The target was an antibiotic biosynthesis monooxygenase family protein from an unclassified Solwaraspora.

Target sequence: MAAPQTARAPEAPEASQTDQWPESATAYRVLLRMQVKAGQDDQFVRAWCSGAATIAAEAAQLGQSLSRSDTEPGVYYIVSDWTDEASFRDYEQSDRHQEHRARLHPYRESGSMSTMTVVAVRPADAAGPRAGDGAGPPAADGADR

Starting antibody Fv, numbered sequentially along each chain: VH: QVQLQQSGADLVRPGASVKLSCTASGFTFTEHLMHWVKQRPEQGLEWIGRIKPKNGETKYAPKFQDKATLTADTSSNTAYLQLSSLTSEDTAVYYCGRGVSIASWGQGTTLTVSS VL: DIVMTQSQKLMSTSVGDRVSITCKASQIVDDDVAWYQQKPGQSPKPLIYLASTRQTGVPDRFTGSGSGTDFTLTINNVQSDDLADYFCLQYYDEPLTFGAGTKLELK

Computed backbone of the complex, before any changes:
């Protein structure tokens, strides 16, 4: 009556995939959500950019970005990646971090933090899949883009 | 792991001076603020001041400006609180703390000023 | 000086309850608020900073909320081990200032 299940088991190679990446798949990720004061967006972005170079010089810092929310007026997200939680917590309590926060204070109303561990990474293949320059050797044919 | 080890309890006479110590480990001592906090049962927690160990820069609460002197020795990773001209009002537990949000605390030092 | 006011000096509760401890700043302090637990004879134990971020190792039944001037520490499913004094701190501006504390005890 019931057919033997041959369901395509979800690929569980995630663990083996993390072993294949050139960088450690484990990074400590910090997500900051910041509500910016009405009319202060440009000032906030400039202040963040002006301080970001100092943060980028931290040996344990793996990268960061500032994004504007498309759905929440005045909200910005900062994602920053660290080699480990201890290194982030050391920076978090340092004078350099306080100075960066003080630079942002005039332009923001509030902030909150979420933290997480990156458990798998899949870098994009060769120079980005939407370059359109042969990205679809087999499908390049039908779809023009 | 962060640890702040404070000097032991002290019993002193009015008019004397005392120097309390706080030895730090588990973090880069020169890169973090070191705070001192006073606690009395009826008065709660009072911030005394802080020091930047890297350059010795201090800030004091106005109440403690003429009572307390903060110093730090980066070769021994030790912060110090000196209290002068002791009175019974100085009888309290004194804590050291680390970081912007005071994220780590020492075990406290009980100071008793008694004739 | 920024005054941090905890309007409840004493709160009585039962194991399993949800309690909320409030702290109000005399001026805007953004999210630069920390919460501490203190038991007799012990140093303050950090619970929350940045108004809502838990310190490492703090159970998730402790939550912080608020921004600006009004802050709340909420303890869900109160345990007997949670009976203590609770203090808020603002670290937005120097001098740093603490609330007077809220004692949580059993009914």
């Amino acid at each position: 009556m019931a057919a033997p299940q041959t369901a395509r088991a979800p690929e569980a190679p995630e663990a083996s995939q993390t072993d294949q990446w050139p960088e450690s798949a484990t990074a400590y990720r910090v997500l900051l959500r910041m509500q910016v004061k009405a009319g202060q967006d440009d000032q906030f972005v400039r202040a963040w950019c002006s301080g970001a170079a100092t943060i980028a010089a931290e040996a344990a810092q793996l990268g960061q970005s500032l994004s504007r929310s498309d759905t929440e007026p005045g909200v910005y997200y900062i994602v920053s990646d660290w080699t480990d939680e201890a290194s982030f917590r050391d920076y978090e309590q340092s004078d350099r971090h306080q100075e960066h926060r003080a630079r942002l204070h005039p332009y923001r109303e509030s902030g909150s933090m979420s933290t997480m561990t990156v458990v798998a990474v899949r870098p994009a293949d060769a120079a980005g899949p939407r370059a359109g320059d042969g990205a679809g050797p087999p499908a390049a044919d039908g779809a023009d883009r | 792991q962060v640890q702040l080890q404070q000097s032991g309890a002290d019993l002193v006479r009015p008019g004397a001076s005392v120097k309390l110590s706080c030895t730090a480990s588990g973090f880069t001592f020169t890169e973090h603020l070191m705070h001192w906090v006073k606690q009395r049962p009826e008065q709660g927690l009072e911030w005394i001041g802080r020091i930047k160990p890297k350059n010795g820069e201090t800030k004091y609460a106005p109440k403690f400006q003429d009572k307390a002197t903060l110093t730090a020795d980066t070769s021994s990773n030790t912060a110090y609180l000196q209290l002068s001209s002791l009175t019974s009002e100085d009888t309290a537990v004194y804590y050291c703390g680390r970081g912007v949000s005071i994220a780590s605390w020492g075990q406290g030092t009980t100071l008793t000023v008694s004739s | 000086d920024i005054v941090m006011t905890q309007s409840q000096k004493l709160m009585s509760t039962s194991v399993g309850d949800r309690v909320s401890i409030t702290c109000k700043a005399s001026q805007i302090v953004d999210d630069d608020v920390a919460w501490y637990q203190q038991k007799p004879g012990q140093s303050p134990k950090p619970l929350i900073y940045l108004a809502s971020t838990r310190q490492t190792g703090v159970p998730d039944r402790f939550t912080g909320s608020g921004s600006g001037t009004d802050f709340t520490l909420t303890i869900n499913n109160v345990q007997s081990d949670d009976l203590a004094d609770y203090f808020c701190l603002q670290y937005y501006d120097e001098p740093l200032t603490f609330g007077a504390g809220t004692k949580l005890e059993l009914k």

All structures and binding effects here were computed, and none was tested experimentally.

## Candidate 1

With VL D30G and VL Y92F introduced, predicted binding held about steady against the starting template. In CDR-L1, D30 had only grazed target H105, R108 and E109, and glycine made no lasting contact. In CDR-L3, F92 rested on target H105 as tyrosine had, suggesting that the hydroxyl mattered little. Neither mutation was kept.

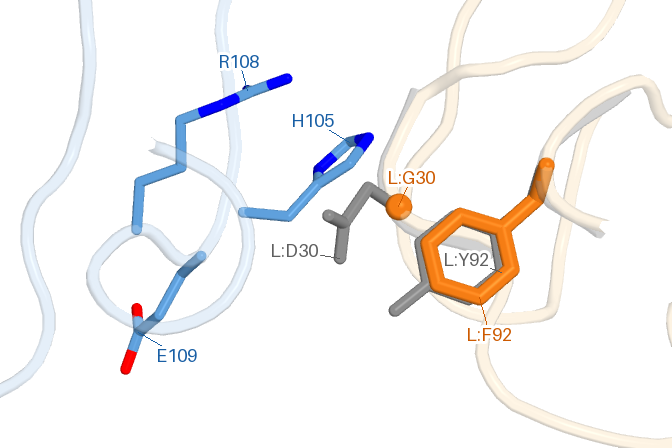
VL D30G and Y92F, with old side chains gray, new ones orange and target H105, R108 and E109 blue. Throughout, dashed lines are the polar contacts of just the one model drawn; the text follows the consensus of the predictions, so the two can differ.

## Candidate 2

The VL D32L, VL T53V variant was predicted to engage the target less strongly than the template, and was dropped. D32 in CDR-L1 had formed a salt bridge with target R101, while T53 in CDR-L2 had only brushed target R89 and M113. Losing the charge pair was a plausible cause, but the variant could not be placed reliably.

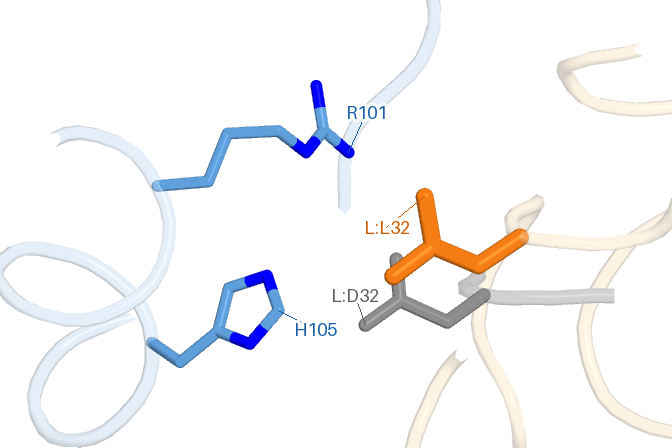
VL D32L with target R101 and H105.

## Candidate 3

For VH H32K with VH K52Y, the computed call was worse. H32 in CDR-H1 had hydrogen-bonded to target D90 and lain against Q93 and S94; K52 in CDR-H2 had touched target D95. No dependable binding geometry emerged to show which loss mattered, and the template stood.

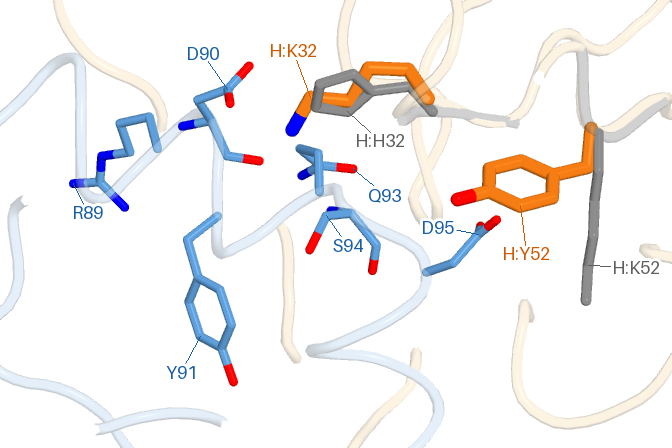
VH H32K and K52Y laid onto the template's pose, with target D90, Q93, S94 and D95.

## Candidate 4

On a quick pass, VH S101R with VL Y49K seemed to hurt predicted binding. S101 in CDR-H3 had hydrogen-bonded to target Q93, and framework Y49 to target R89 and E92. Long cationic side chains may have suited these close polar contacts poorly, though the variant's placement was uncertain. Both were discarded.

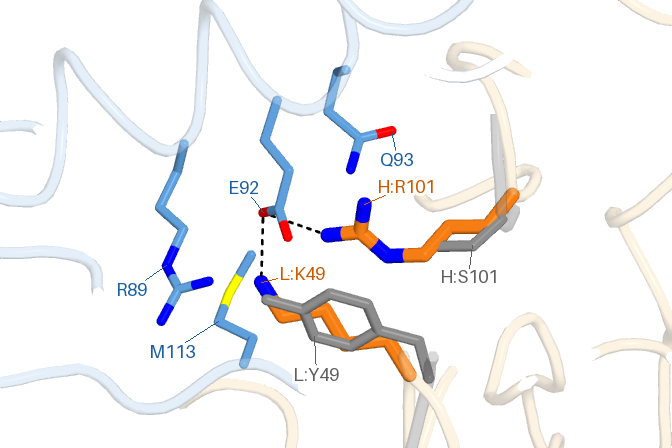
VL Y49K and VH S101R with target R89, E92, Q93 and M113.

## Candidate 5

Predicted affinity for the VL S52A, VL T56D variant stayed about the same. These CDR-L2 mutations removed a glancing contact with target S112 and a hydrogen bond to target E85, respectively, so neither contact appeared essential. VH E31 also came near the like-charged target D95. The template was unchanged.

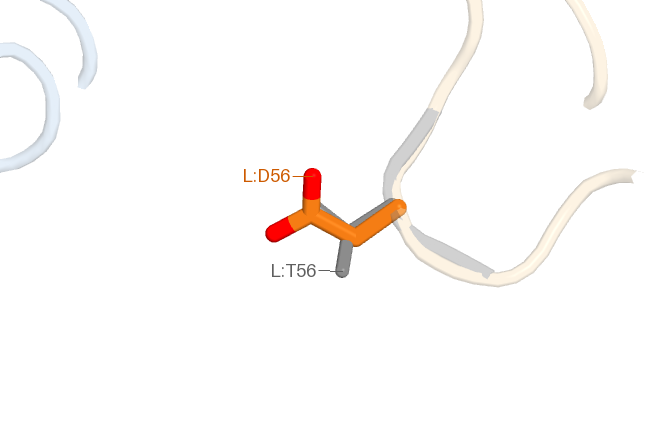
VL T56D, with the old binder laid onto the new pose and no target residue near enough to draw.

## Candidate 6

Introducing VL D30A and VL D32E raised predicted binding greatly. A30 remained marginal, skimming target R108 through S110. VL E32 kept the salt bridge to target R101, added another to R108, hydrogen-bonded to H105 and lay against R101 and H105. The extra methylene probably let one carboxylate reach both arginines, although the mutations were not tested separately. VH H32 and L33 also gained contacts with target Q93 and Q98, respectively. This candidate became the template.

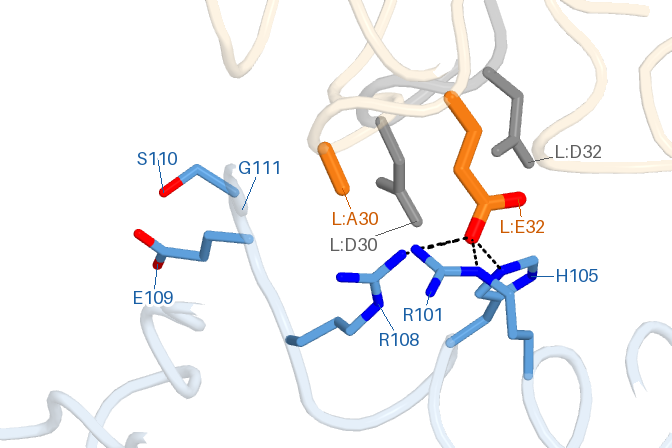
VL D32E and D30A with target R101, H105, R108, E109 and S110.

## Candidate 7

When VH H32Y and VL D31L were introduced, the prediction was looser binding. VH Y32 still lay against target Q93 and S94 but lacked histidine's hydrogen bonds to target D90 and the Q93 backbone. VL L31 gave up a salt bridge to target R108 and rested on G111 and S112. Some packing on target H105 and M113 disappeared too. Either mutation could have been responsible, and neither was kept.

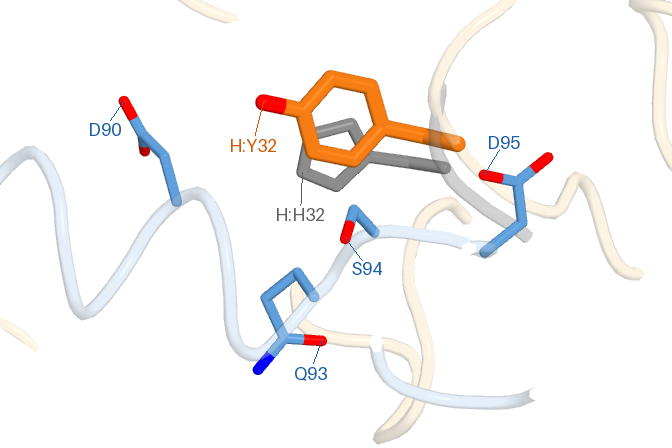
VH H32Y with target D90, Q93, S94 and D95.

## Candidate 8

The VL D31M, VL T56V variant was predicted to engage the target more strongly than the template. M31 also surrendered the target R108 salt bridge, but stretched across target strand residues L32, G111 and S112. VL V56 leaned on target R89, where the template's threonine had no stable contact. VL R54 and Y91 gained contacts, while VL E32 and Y49 each lost a hydrogen bond. Added nonpolar packing may have outweighed the polar losses. Both mutations entered the template.

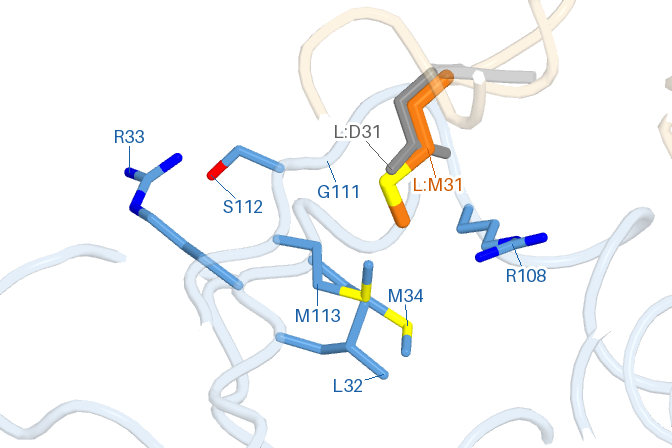
VL D31M with target L32, R108, G111, S112 and M113.

## Candidate 9

For VH G99A with VL Y49W, the computed call was far worse. G99 in CDR-H3 had sat just within reach of target Q93, and VL Y49 had hydrogen-bonded to target E92. Both mutations added bulk beside the same helix, so crowding was possible, but no trustworthy pose was available to check. The template was retained.

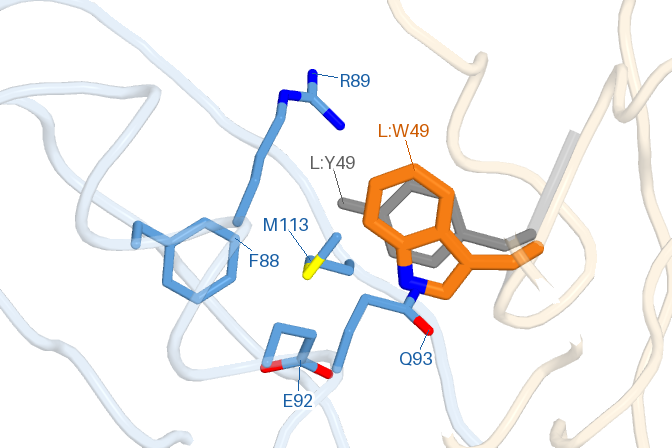
VL Y49W with target F88, R89, E92, Q93 and M113.

## Candidate 10

At a glance, VH V100P with VL L50F seemed to hurt predicted binding badly. Proline, which has no backbone NH, lost valine's backbone hydrogen bonds to target Q93, and VH S101 and A103 lost their hold on that residue too. VL F50 in CDR-L2 extended its packing from target M113 to L32 and S112. The broken CDR-H3 network looked the likelier cause. Both mutations were dropped.

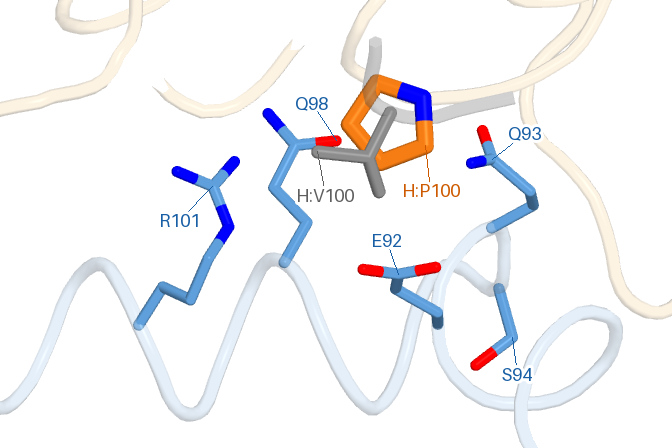
VH V100P with target E92, Q93, S94, Q98 and R101.

## Candidate 11

Predicted affinity for the VH E31I, VL Y49K variant went down sharply. I31 in CDR-H1 kept the backbone hydrogen bond to target D95 but lost the salt bridge to R96. VL K49 paired with target E92 yet sat near target R89, which lost its contacts with VL R54 and V56. Repulsion between the positive charges may have contributed. The template stood.

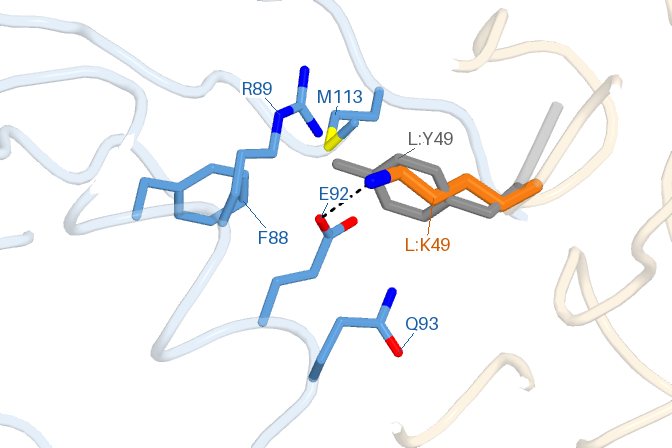
VL Y49K with target F88, R89, E92, Q93 and M113.

## Candidate 12

Introducing VH E31D and VL Y49E left predicted binding roughly intact. VH D31 preserved both bonds to target D95 and R96 while avoiding D95's charge. VL E49 formed a salt bridge with target R89 and a hydrogen bond with Q93, but faced the negative E92. Gains and penalties perhaps cancelled, and neither mutation was adopted.

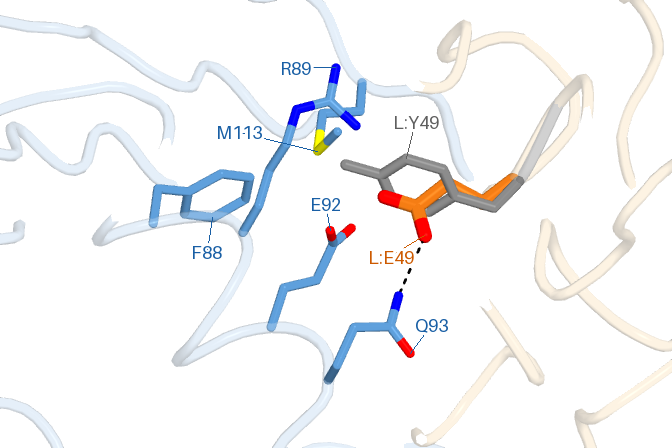
VL Y49E with target F88, R89, E92, Q93 and M113.

## Candidate 13

With VH K54R introduced alone, the prediction was tighter binding. This CDR-H2 lysine had made no persistent contact, whereas arginine formed a salt bridge with target D95, apparently worth its proximity to target R96. VH K52 gained a hydrogen bond to target Q98, the like-charge contact of VH E31 shifted from target D95 to D90, and VL M31 left target L32. The mutation was carried into the template.

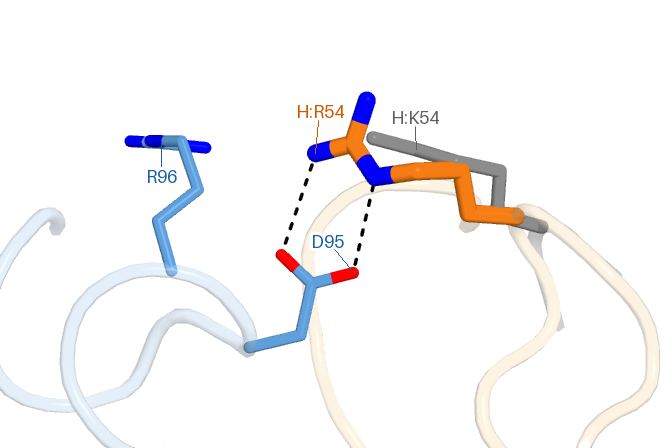
VH K54R with target D95 and R96.

## Candidate 14

The VH E31K, VL Y49E variant was predicted to engage the target about as strongly as the template. VH K31 kept the backbone bond to target D95 and lost the R96 salt bridge, suggesting that the bridge was dispensable here. VL E49 again hydrogen-bonded to target Q93 near E92, this time without pairing with R89. New packing of VH R54 on target R96 and VL M31 on target L32 may have compensated. Neither mutation was kept.

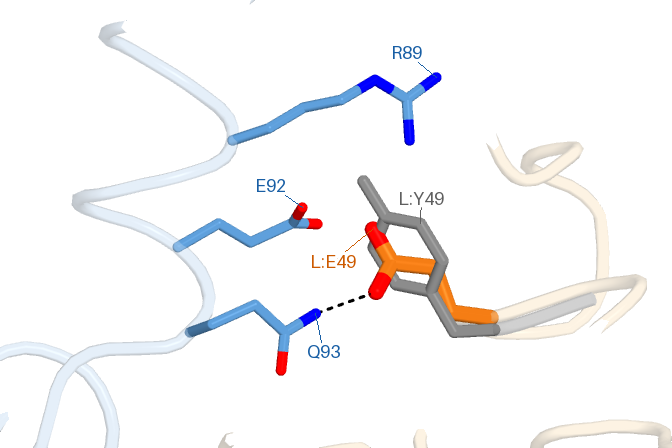
VL Y49E with target R89, E92 and Q93.

## Design and lessons

Candidate 13 was the best overall, carrying VH K54R and VL D30A, D31M, D32E and T56V. Its interface was modeled confidently, and its predicted binding was far better than the start's.

Final sequence: VH: QVQLQQSGADLVRPGASVKLSCTASGFTFTEHLMHWVKQRPEQGLEWIGRIKPRNGETKYAPKFQDKATLTADTSSNTAYLQLSSLTSEDTAVYYCGRGVSIASWGQGTTLTVSS VL: DIVMTQSQKLMSTSVGDRVSITCKASQIVAMEVAWYQQKPGQSPKPLIYLASTRQVGVPDRFTGSGSGTDFTLTINNVQSDDLADYFCLQYYDEPLTFGAGTKLELK

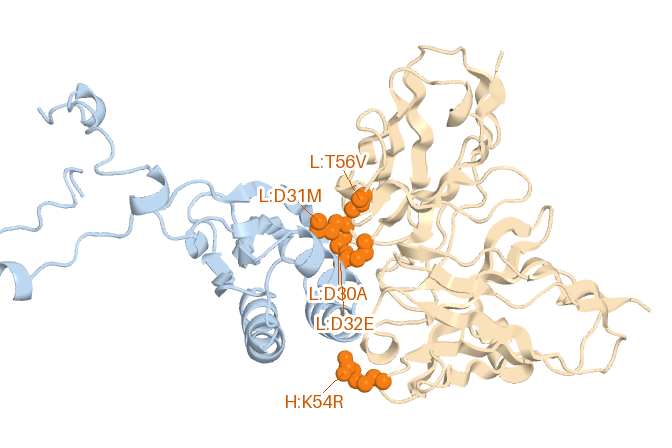
The final complex, with the target pale blue, the binder pale orange and side chains that differ from the start as orange spheres.

The predictions favored glutamate at VL 32, long enough to span target R101, H105 and R108, and arginine at VH 54 to reach target D95. They also favored nonpolar packing from methionine at VL 31 on target G111 and S112, and from valine at VL 56 on target R89. Only the arginine's benefit was isolated; the others came in pairs.

Around target D90 and Q93, the favored designs kept the hydrogen bonds of VH H32, VH S101 and the VH V100 backbone. At VL 49, between target R89 and E92, tyrosine served and glutamate appeared tolerable. On the evidence of paired mutations, the predictions argued against proline or added bulk in VH 99 to 101, lysine or tyrosine at VH 32, leucine at VL 32, and lysine or tryptophan at VL 49.